Mutating a minibinder against the outer membrane protein YiaT

Our target was YiaT, a putative outer membrane protein of Escherichia coli O157:H7, represented by this sequence: SELSIGAGAAYNESPYRGYNENTKAIPLISYEGDSFYVRQTTLGFILSQSEKNELSLTASWMPLEFDPADNDDYAMQQLDKRDSTAMAGVAWYHHERWGTVKASAAADVLDNSNGWVGELSVFHKMQIGRLSLTPALGVLYYDENFSDYYYGISESESRRSGLASYSAQDAWVPYVSLTAKYPIGEHVVLMASAGYSELPEEITDSPMIDRNESFTFVTGVSWRF

We started from this 63-residue minibinder: MDLSDEEIDNLTDEELEDLIADFEEDADFAAAAHLAVNSPKGPFMPDFAAPARYLRYRLRKRR

The two are predicted to dock like this:
């Protein structure tokens, strides 16, 4: 089993209008056990392994939230809060020489959205001396309930805010990322990652949203025990 | 990873252990960004250490 603990900084362009706090310090935590793993706030329980396949139950924290008290836009301040939630589901990994495929589905288990999210992605690690580079490409599926909870505006909210009411539909969110890691000695790992996603019309048509894309950047350092 | 099944089978246990460690260093940082700054992707990025779990499975099967 392997444990890693570190710290870093994350920059993400929130799509919500009036939101201005884009950078945070973050902990980096991972653990790899025989039947159980931790990746940040995702717990995985391995149900089945075969030659090239792994199936796990997962439980994750979904940090997406909207807090009107913290928003700088007066109309947005009149909306109801959208809470972070816990997601539980399944994840499948399939390993090939050309890369690893992930497919997953997870549902909101705290009854905030009553929705679910699916994922299909692929990644491949390239090793260049001590530097590793891992490009990834994927797509997320938000079901209608999930989308509407975070990006919809009810009639009541519309009357209070002056923003148009909006019923969000299910949505597909494609993304790409590139992650770099560089070990120093036996214990220290430096890291950086950049990600980009295009936001679909189902999200960007919401009056809450003032961006068409999302960019993320993370850098940090960790200690592997 | 760039290795075929045959190439993996031909690694010594020590070499395979080293490869496993390399992938475990890939513990997923991208999800952390999404947790900290309200990203729409949230926790749904892949676990880049998943190949290490596959290689550990291969190592156990040698015994």
């Amino acid at each position: 089993s392997e444990l890693s603990i570190g710290a870093g900084a994350a920059y993400n362009e929130s799509p919500y209008r009036g939101y201005n706090e884009n950078t945070k310090a973050i902990p980096l935590i991972s653990y790899e056990g025989d039947s159980f793993y931790v990746r940040q706030t995702t717990l995985g329980f391995i149900l089945s392994q075969s030659e090239k396949n792994e199936l796990s139950l997962t439980a994750s924290w979904m940090p997406l939230e909207f807090d009107p008290a913290d928003n700088d836009d007066y109309a947005m301040q009149q909306l109801d809060k959208r809470d972070s939630t816990a997601m539980a589901g399944v994840a499948w990994y399939h390993h090939e020489r050309w890369g690893t495929v992930k497919a997953s589905a997870a549902a909101d288990v705290l009854d905030n959205s009553n929705g679910w999210v699916g994922e299909l992605s692929v990644f491949h690690k390239m090793q260049i001396g001590r530097l590793s580079l891992t490009p990834a490409l994927g797509v997320l599926y938000y079901d209608e309930n999930f989308s509407d909870y975070y990006y919809g505006i009810s009639e009541s909210e519309s009357r209070r805010s002056g923003l148009a009411s909006y019923s969000a539909q299910d949505a597909w969110v494609p993304y790409v990322s590139l992650t770099a890691k560089y070990p120093i000695g036996e214990h220290v790992v430096l890291m950086a990652s950049a990600g980009y996603s295009e936001l679909p019309e189902e999200i960007t048509d919401s009056p809450m949203i003032d961006r068409n894309e999302s960019f993320t950047f993370v850098t940090g350092v960790s200690w592997r025990f | 990873m760039d290795l075929s099944d045959e190439e993996i089978d031909n690694l010594t246990d020590e070499e395979l252990e080293d490869l496993i460690a390399d992938f475990e260093e890939d513990a997923d940082f991208a999800a952390a960004a999404h947790l900290a700054v309200n990203s729409p992707k949230g926790p749904f990025m892949p676990d880049f250490a998943a190949p290490a779990r596959y290689l550990r499975y291969r190592l156990r099967k040698r015994r």

The site lay across the target's strands and adjoining loops, where aromatic side chains mix with charged ones. The binder faced it mainly with its second and third helices and the long loop between them. Every structure and every change in binding described here was computed, and none was measured. Each round mutated the best binder so far, which we will call the reference.

Round 1 combined D2Q and A27D, and the calculation strongly disfavored them. Near the binder's N terminus, Asp2 had hydrogen-bonded to target Arg97 and His124, while Ala27 in helix 2 only grazed the surface. The mutant could not be placed reliably, so its contacts offer no explanation.

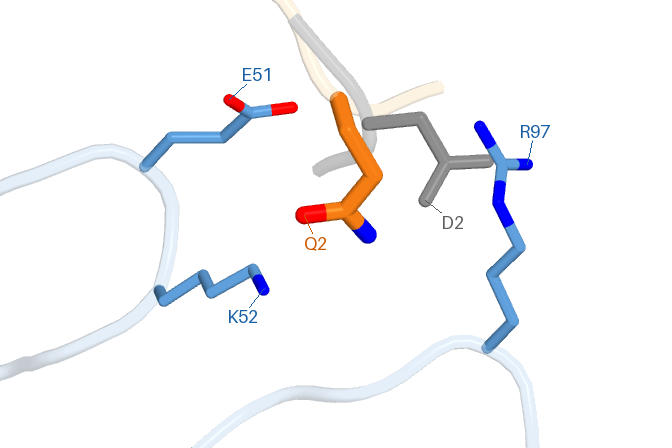
D2Q near target Glu51, Lys52 and Arg97, with the old binder laid onto the new pose, the old side chain gray, the new one orange and target residues blue. Dashes in these pictures mark polar contacts in a single prediction; only those that persist from model to model count as bonds in the text.

Round 2 made Y54A and Y57F in helix 3, and the modelled interface improved. Binder Tyr54 had rested against target Glu51, Lys52 and His95, and alanine kept only His95. Phe57 retained the tyrosine's contacts with target Gln49, Ser50 and Glu51. Less bulk at 54 may have helped, though the two mutations were not separated. This became the reference.

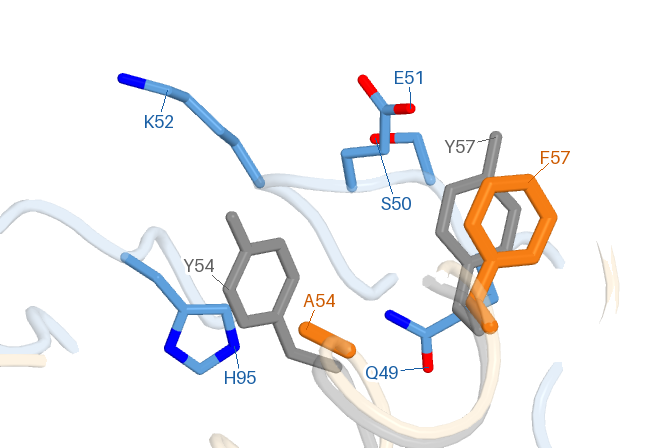
Y54A and Y57F beside target Gln49 through Lys52 and His95.

In round 3, F29I with F48L was predicted to be deleterious. In helix 2, residue 29 left target Leu28, Met191 and Gly220 for a patch around Ser30 and Arg39. In helix 3, residue 48 lost target Phe123 and Ala136. The pose shifted, suggesting that smaller aliphatic side chains covered these strands less well than rings.

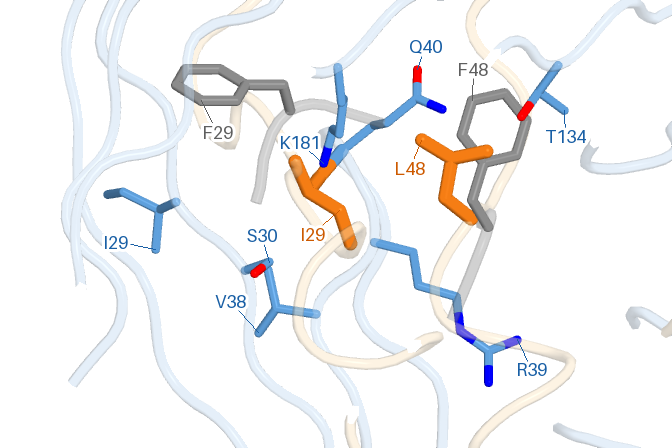
F29I and F48L with target Ser30, Arg39, Thr134 and Lys181, the old binder overlaid on the new pose.

Round 4, F44W with R53F, gave a large predicted loss. The loop's Phe44 had occupied a hydrophobic patch of target Met87, Ala106, Val117 and Leu140, and Arg53 in helix 3 had formed salt bridges with target Glu32 and Glu54. Phenylalanine cannot replace that charge, but without a trustworthy pose the cause remained open.

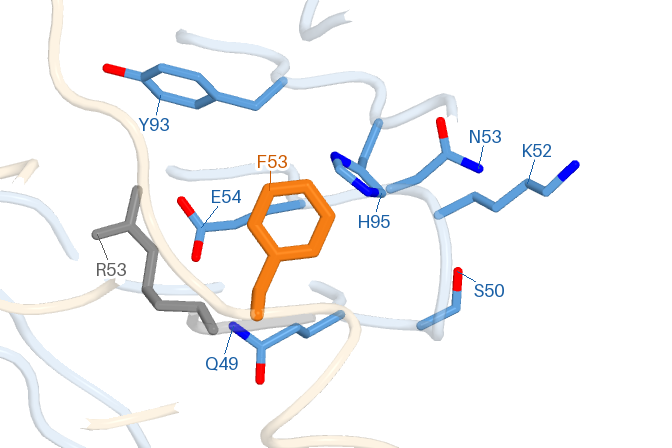
R53F near target Gln49, Glu54, Tyr93 and His95.

With N38M and F44E in round 5, the modelled interface deteriorated sharply. Loop residue 38 lost its hydrogen bond to the backbone of target Glu65. Residue 44 left its hydrophobic patch and lay beside target Glu119 in a shifted pose, where like charges plausibly repelled.

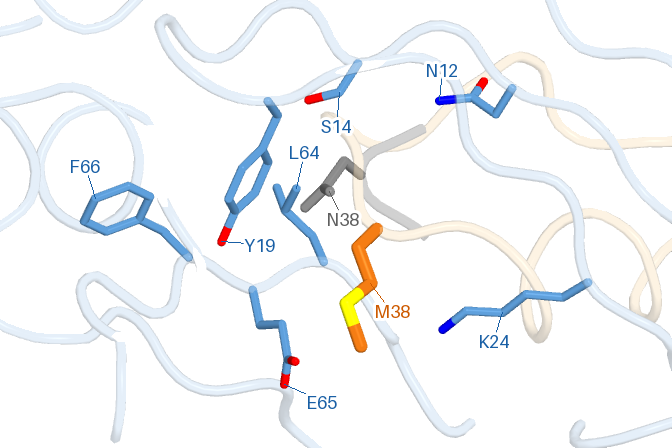
N38M among target Ser14, Tyr19, Leu64 and Glu65.

Round 6 brought H34Q, S39T and F57Y, for a predicted gain. In helix 2, His34 had hardly engaged the target, whereas glutamine lay against target Gln40 and hydrogen-bonded to Thr42. Loop residue 39 remained marginal, and the restored Tyr57 kept the same neighbors. The new hydrogen bond is an appealing explanation, but the gain belongs to the set, and all three were carried forward.

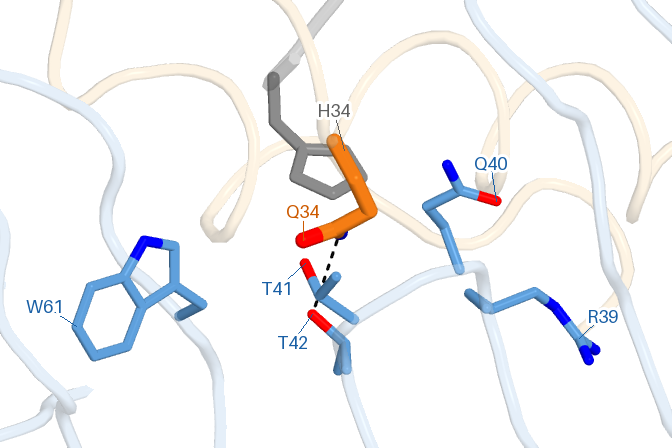
H34Q beside target Gln40, Thr41 and Thr42.

Round 7 paired Q34A with P46N and was predicted to be highly deleterious. Alanine at 34 gave up the hydrogen bond to target Thr42. Loop residue 46 stayed on target Phe123 and gained hydrogen bonds to Ser121 and Tyr175, but the loss of proline's rigidity may have outweighed them.

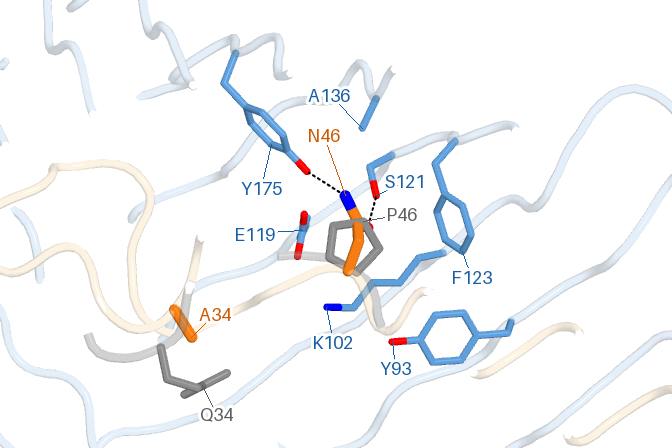
P46N and Q34A, with target Lys102, Ser121, Phe123 and Tyr175.

In round 8, N38G and F48D were strongly disfavored. Glycine at 38 lost the hydrogen bond to target Tyr19. Residue 48 traded its packing against target Phe123, Thr134, Ala136 and Thr179 for a salt bridge to Lys181, and the binder moved. As in round 3, losing this ring may have been costly, though neither round isolated it.

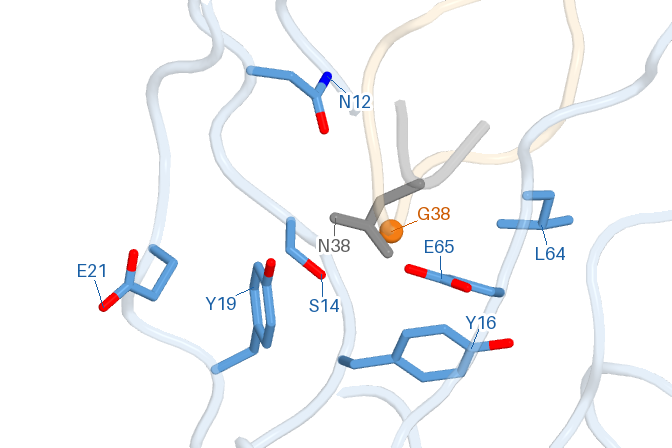
N38G near target Ser14, Tyr16 and Tyr19.

Round 9 tested P40V alone, and the result was a predicted loss. Valine kept the loop proline's contacts with target Met62, Leu64, Tyr142 and Phe146, and even added Val117, so local contacts do not explain it. Since the pose shifted, proline may have been holding the loop in shape.

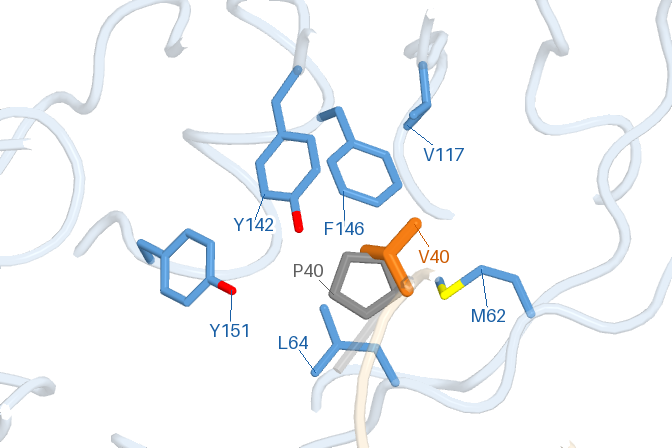
P40V against target Met62, Leu64, Val117, Tyr142 and Phe146.

Round 10 introduced D2T, T39I and K41M, and the modelled interface deteriorated greatly. Binder residue 2 lost its hydrogen bonds, Ile39 reached target Asn12, Pro15 and Ser214, and residue 41 moved from target Leu140 to Tyr175. Salt bridges from binder Asp22 also disappeared. Any of these changes could have contributed.

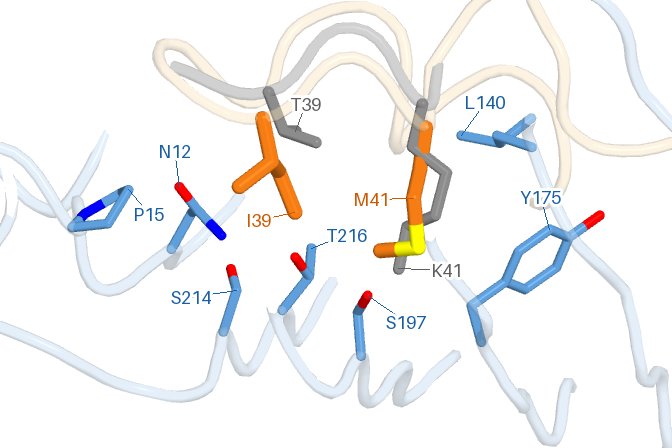
K41M and T39I with target Asn12, Pro15, Leu140, Tyr175 and Ser214.

In round 11, Q34M by itself produced a large predicted loss. Methionine touched target Thr216 instead of Gln40 and Thr42. It resembles glutamine in size but lacks the amide, so we can infer that this position benefits from a well-placed polar group, consistent with the histidine and alanine variants.

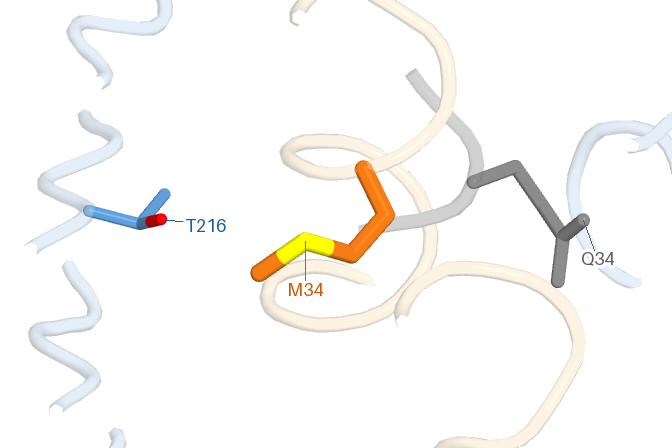
Q34M beside target Thr216, with the old binder superposed on the new pose.

Round 12, K41A, was heavily disfavored by the calculation. The loop lysine had leaned on target Leu140, whereas alanine made a backbone hydrogen bond to target Tyr142. Lysine's reach, its charge or both probably mattered, which would also fit the methionine variant.

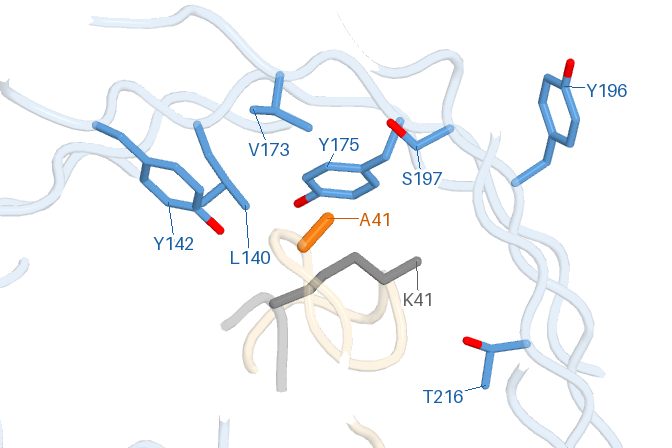
K41A near target Leu140, Tyr142 and Tyr175.

For round 13, A30E and D47E were predicted to be strongly deleterious. Glu30 in helix 2 brought a negative charge close to target Glu32. Loop residue 47 switched its salt bridge from target Arg39 to Lys102, and the pose changed. Repulsion at 30 is plausible, but its share is unknown.

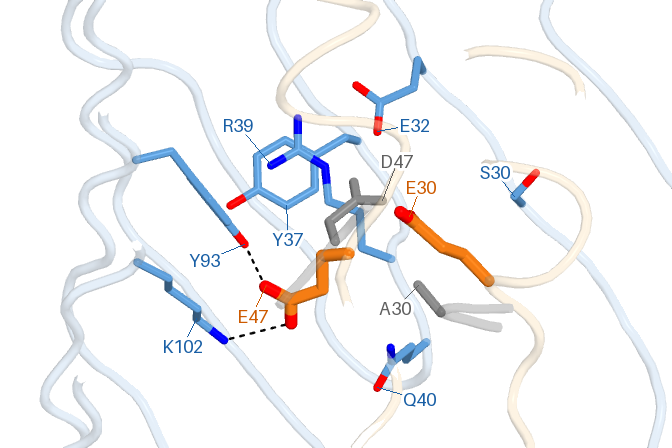
A30E and D47E among target Glu32, Arg39, Tyr93 and Lys102.

Round 14 tried A54N, which was predicted to be neutral. Asparagine kept the contact with target His95 and added hydrogen bonds to the backbone of Ser50 and Glu51. Lost bonds to target Arg97 may have offset these. The reference kept its alanine.

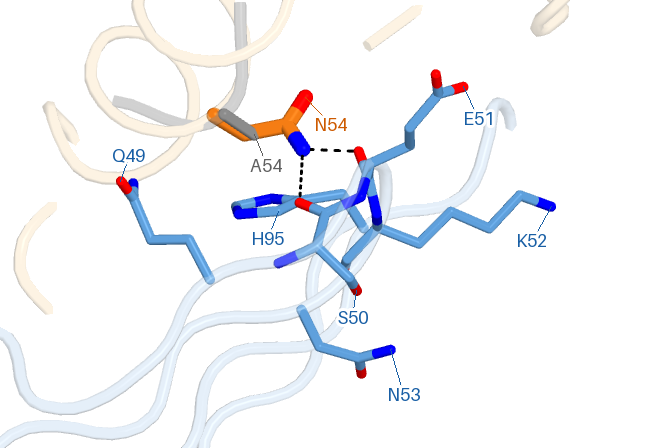
A54N beside target Ser50, Glu51 and His95.

Round 15 combined D5Y and D47W, with a large predicted loss. Asp5 in helix 1 had paired with target Lys52, and the loop's Asp47 with target Arg39. Aromatic side chains cannot form those salt bridges, but the mutant's placement was too uncertain to say more.

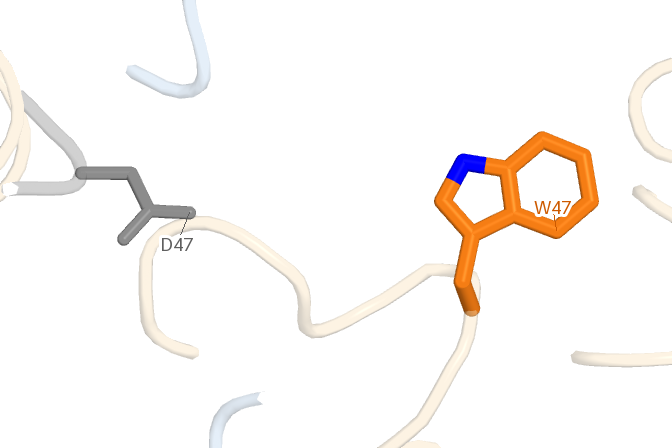
D47W with the old binder laid onto the new pose and no target residue close enough to draw.

In round 16, D2E, P40F and P51Q made the modelled interface deteriorate. Binder Glu2 kept a hydrogen bond to target His124, Phe40 added target Val117, and Gln51 in helix 3 added a hydrogen bond to target Thr100. These contacts do not account for the loss, although the pose shifted, as it had when Pro40 alone was replaced.

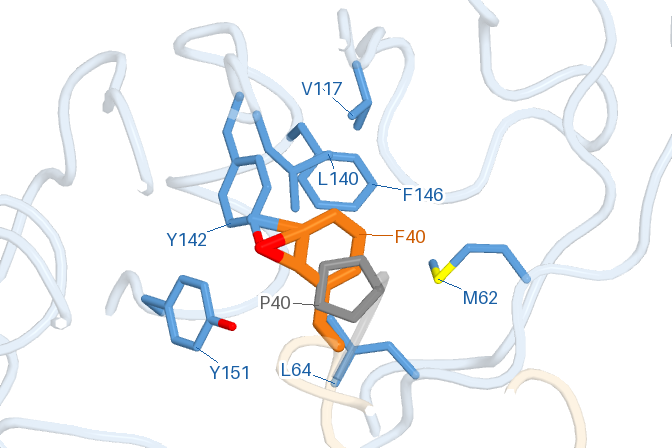
P40F against target Met62, Leu64, Val117, Tyr142 and Phe146.

Round 17 made A54S, which was predicted to be beneficial. Serine stayed against target His95 and hydrogen-bonded to the backbone of Glu51. The binder resettled, and its Glu24 gained a salt bridge to target Arg39. Because asparagine had also reached that backbone without benefit, the advantage may lie in making the bond with little bulk. This became the reference.

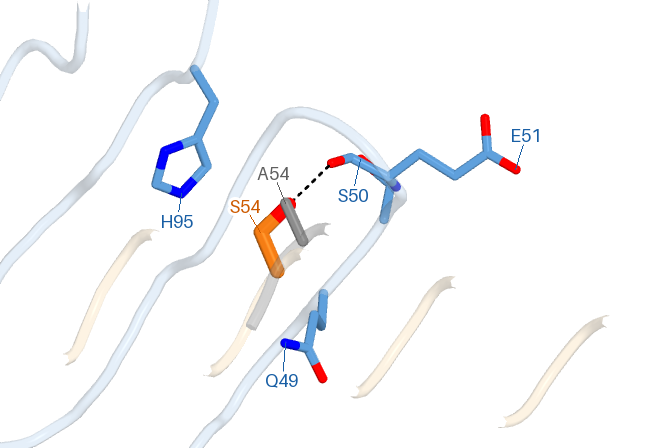
A54S beside target Gln49, Ser50, Glu51 and His95.

Round 18 paired D22Y with P40Y, and the calculation strongly disfavored them. In helix 2, residue 22 lost its salt bridges to target Lys125 and Lys181. Binder Tyr40 spread onto target Met87, Val117 and Leu140, but that wider contact apparently could not compensate for losing the charge, the proline or both.

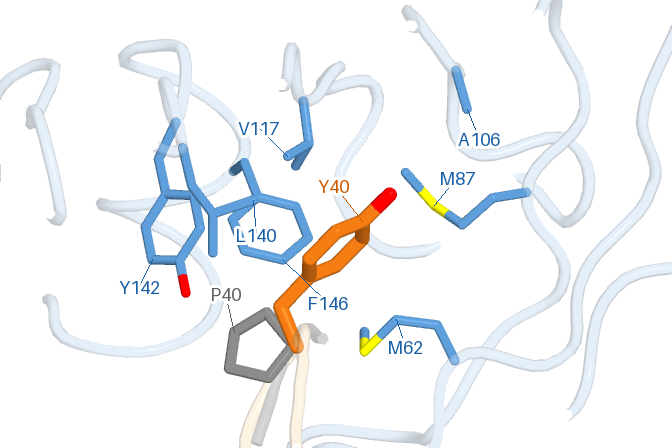
P40Y among target Met62, Met87, Val117, Leu140, Tyr142 and Phe146.

The best design was therefore that of round 17, which differed from the start by H34Q, S39T and Y54S. Its interface was confidently modelled, and the overall predicted gain was large.

Its sequence was: MDLSDEEIDNLTDEELEDLIADFEEDADFAAAAQLAVNTPKGPFMPDFAAPARSLRYRLRKRR

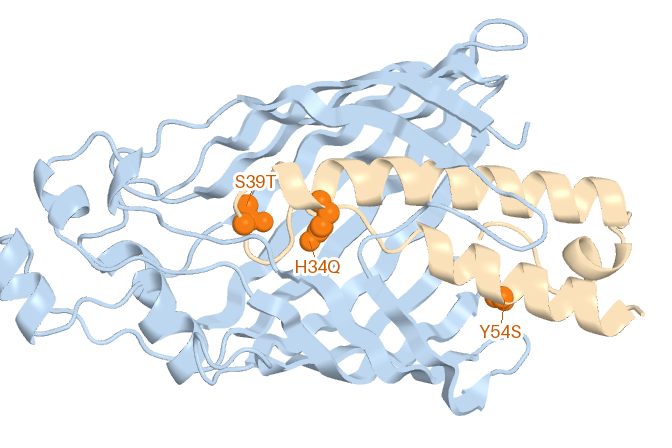
The whole final complex, with the target pale blue, the binder pale orange and the side chains that differ from the start as orange spheres.

So what does YiaT want from a binder? The single mutations gave the clearest answers. The predictions favored glutamine at 34, although its hydrogen bond was absent from the final pose, and a small hydrogen-bonding serine at 54, by target Glu51 and His95. In the loop they favored proline at 40, against target Leu64, Tyr142 and Phe146, and lysine at 41, which finally lay along target Leu140 and Tyr175 and paired with Glu119.

Less directly, since the evidence came from combined mutations, the predictions favored keeping phenylalanines at 29, 44 and 48 against the strands, asparagine at 38 and proline at 46. They also favored matched charges: binder Asp5 with target Lys52, Asp22 with target Lys125 and Lys181, Asp47 with target Lys102, and Arg53 with target Glu54. They argued against shrinking or charging those phenylalanines, placing acids beside target acids, and trading salt bridges or loop prolines for bulk, even when the new side chain touched more of the target.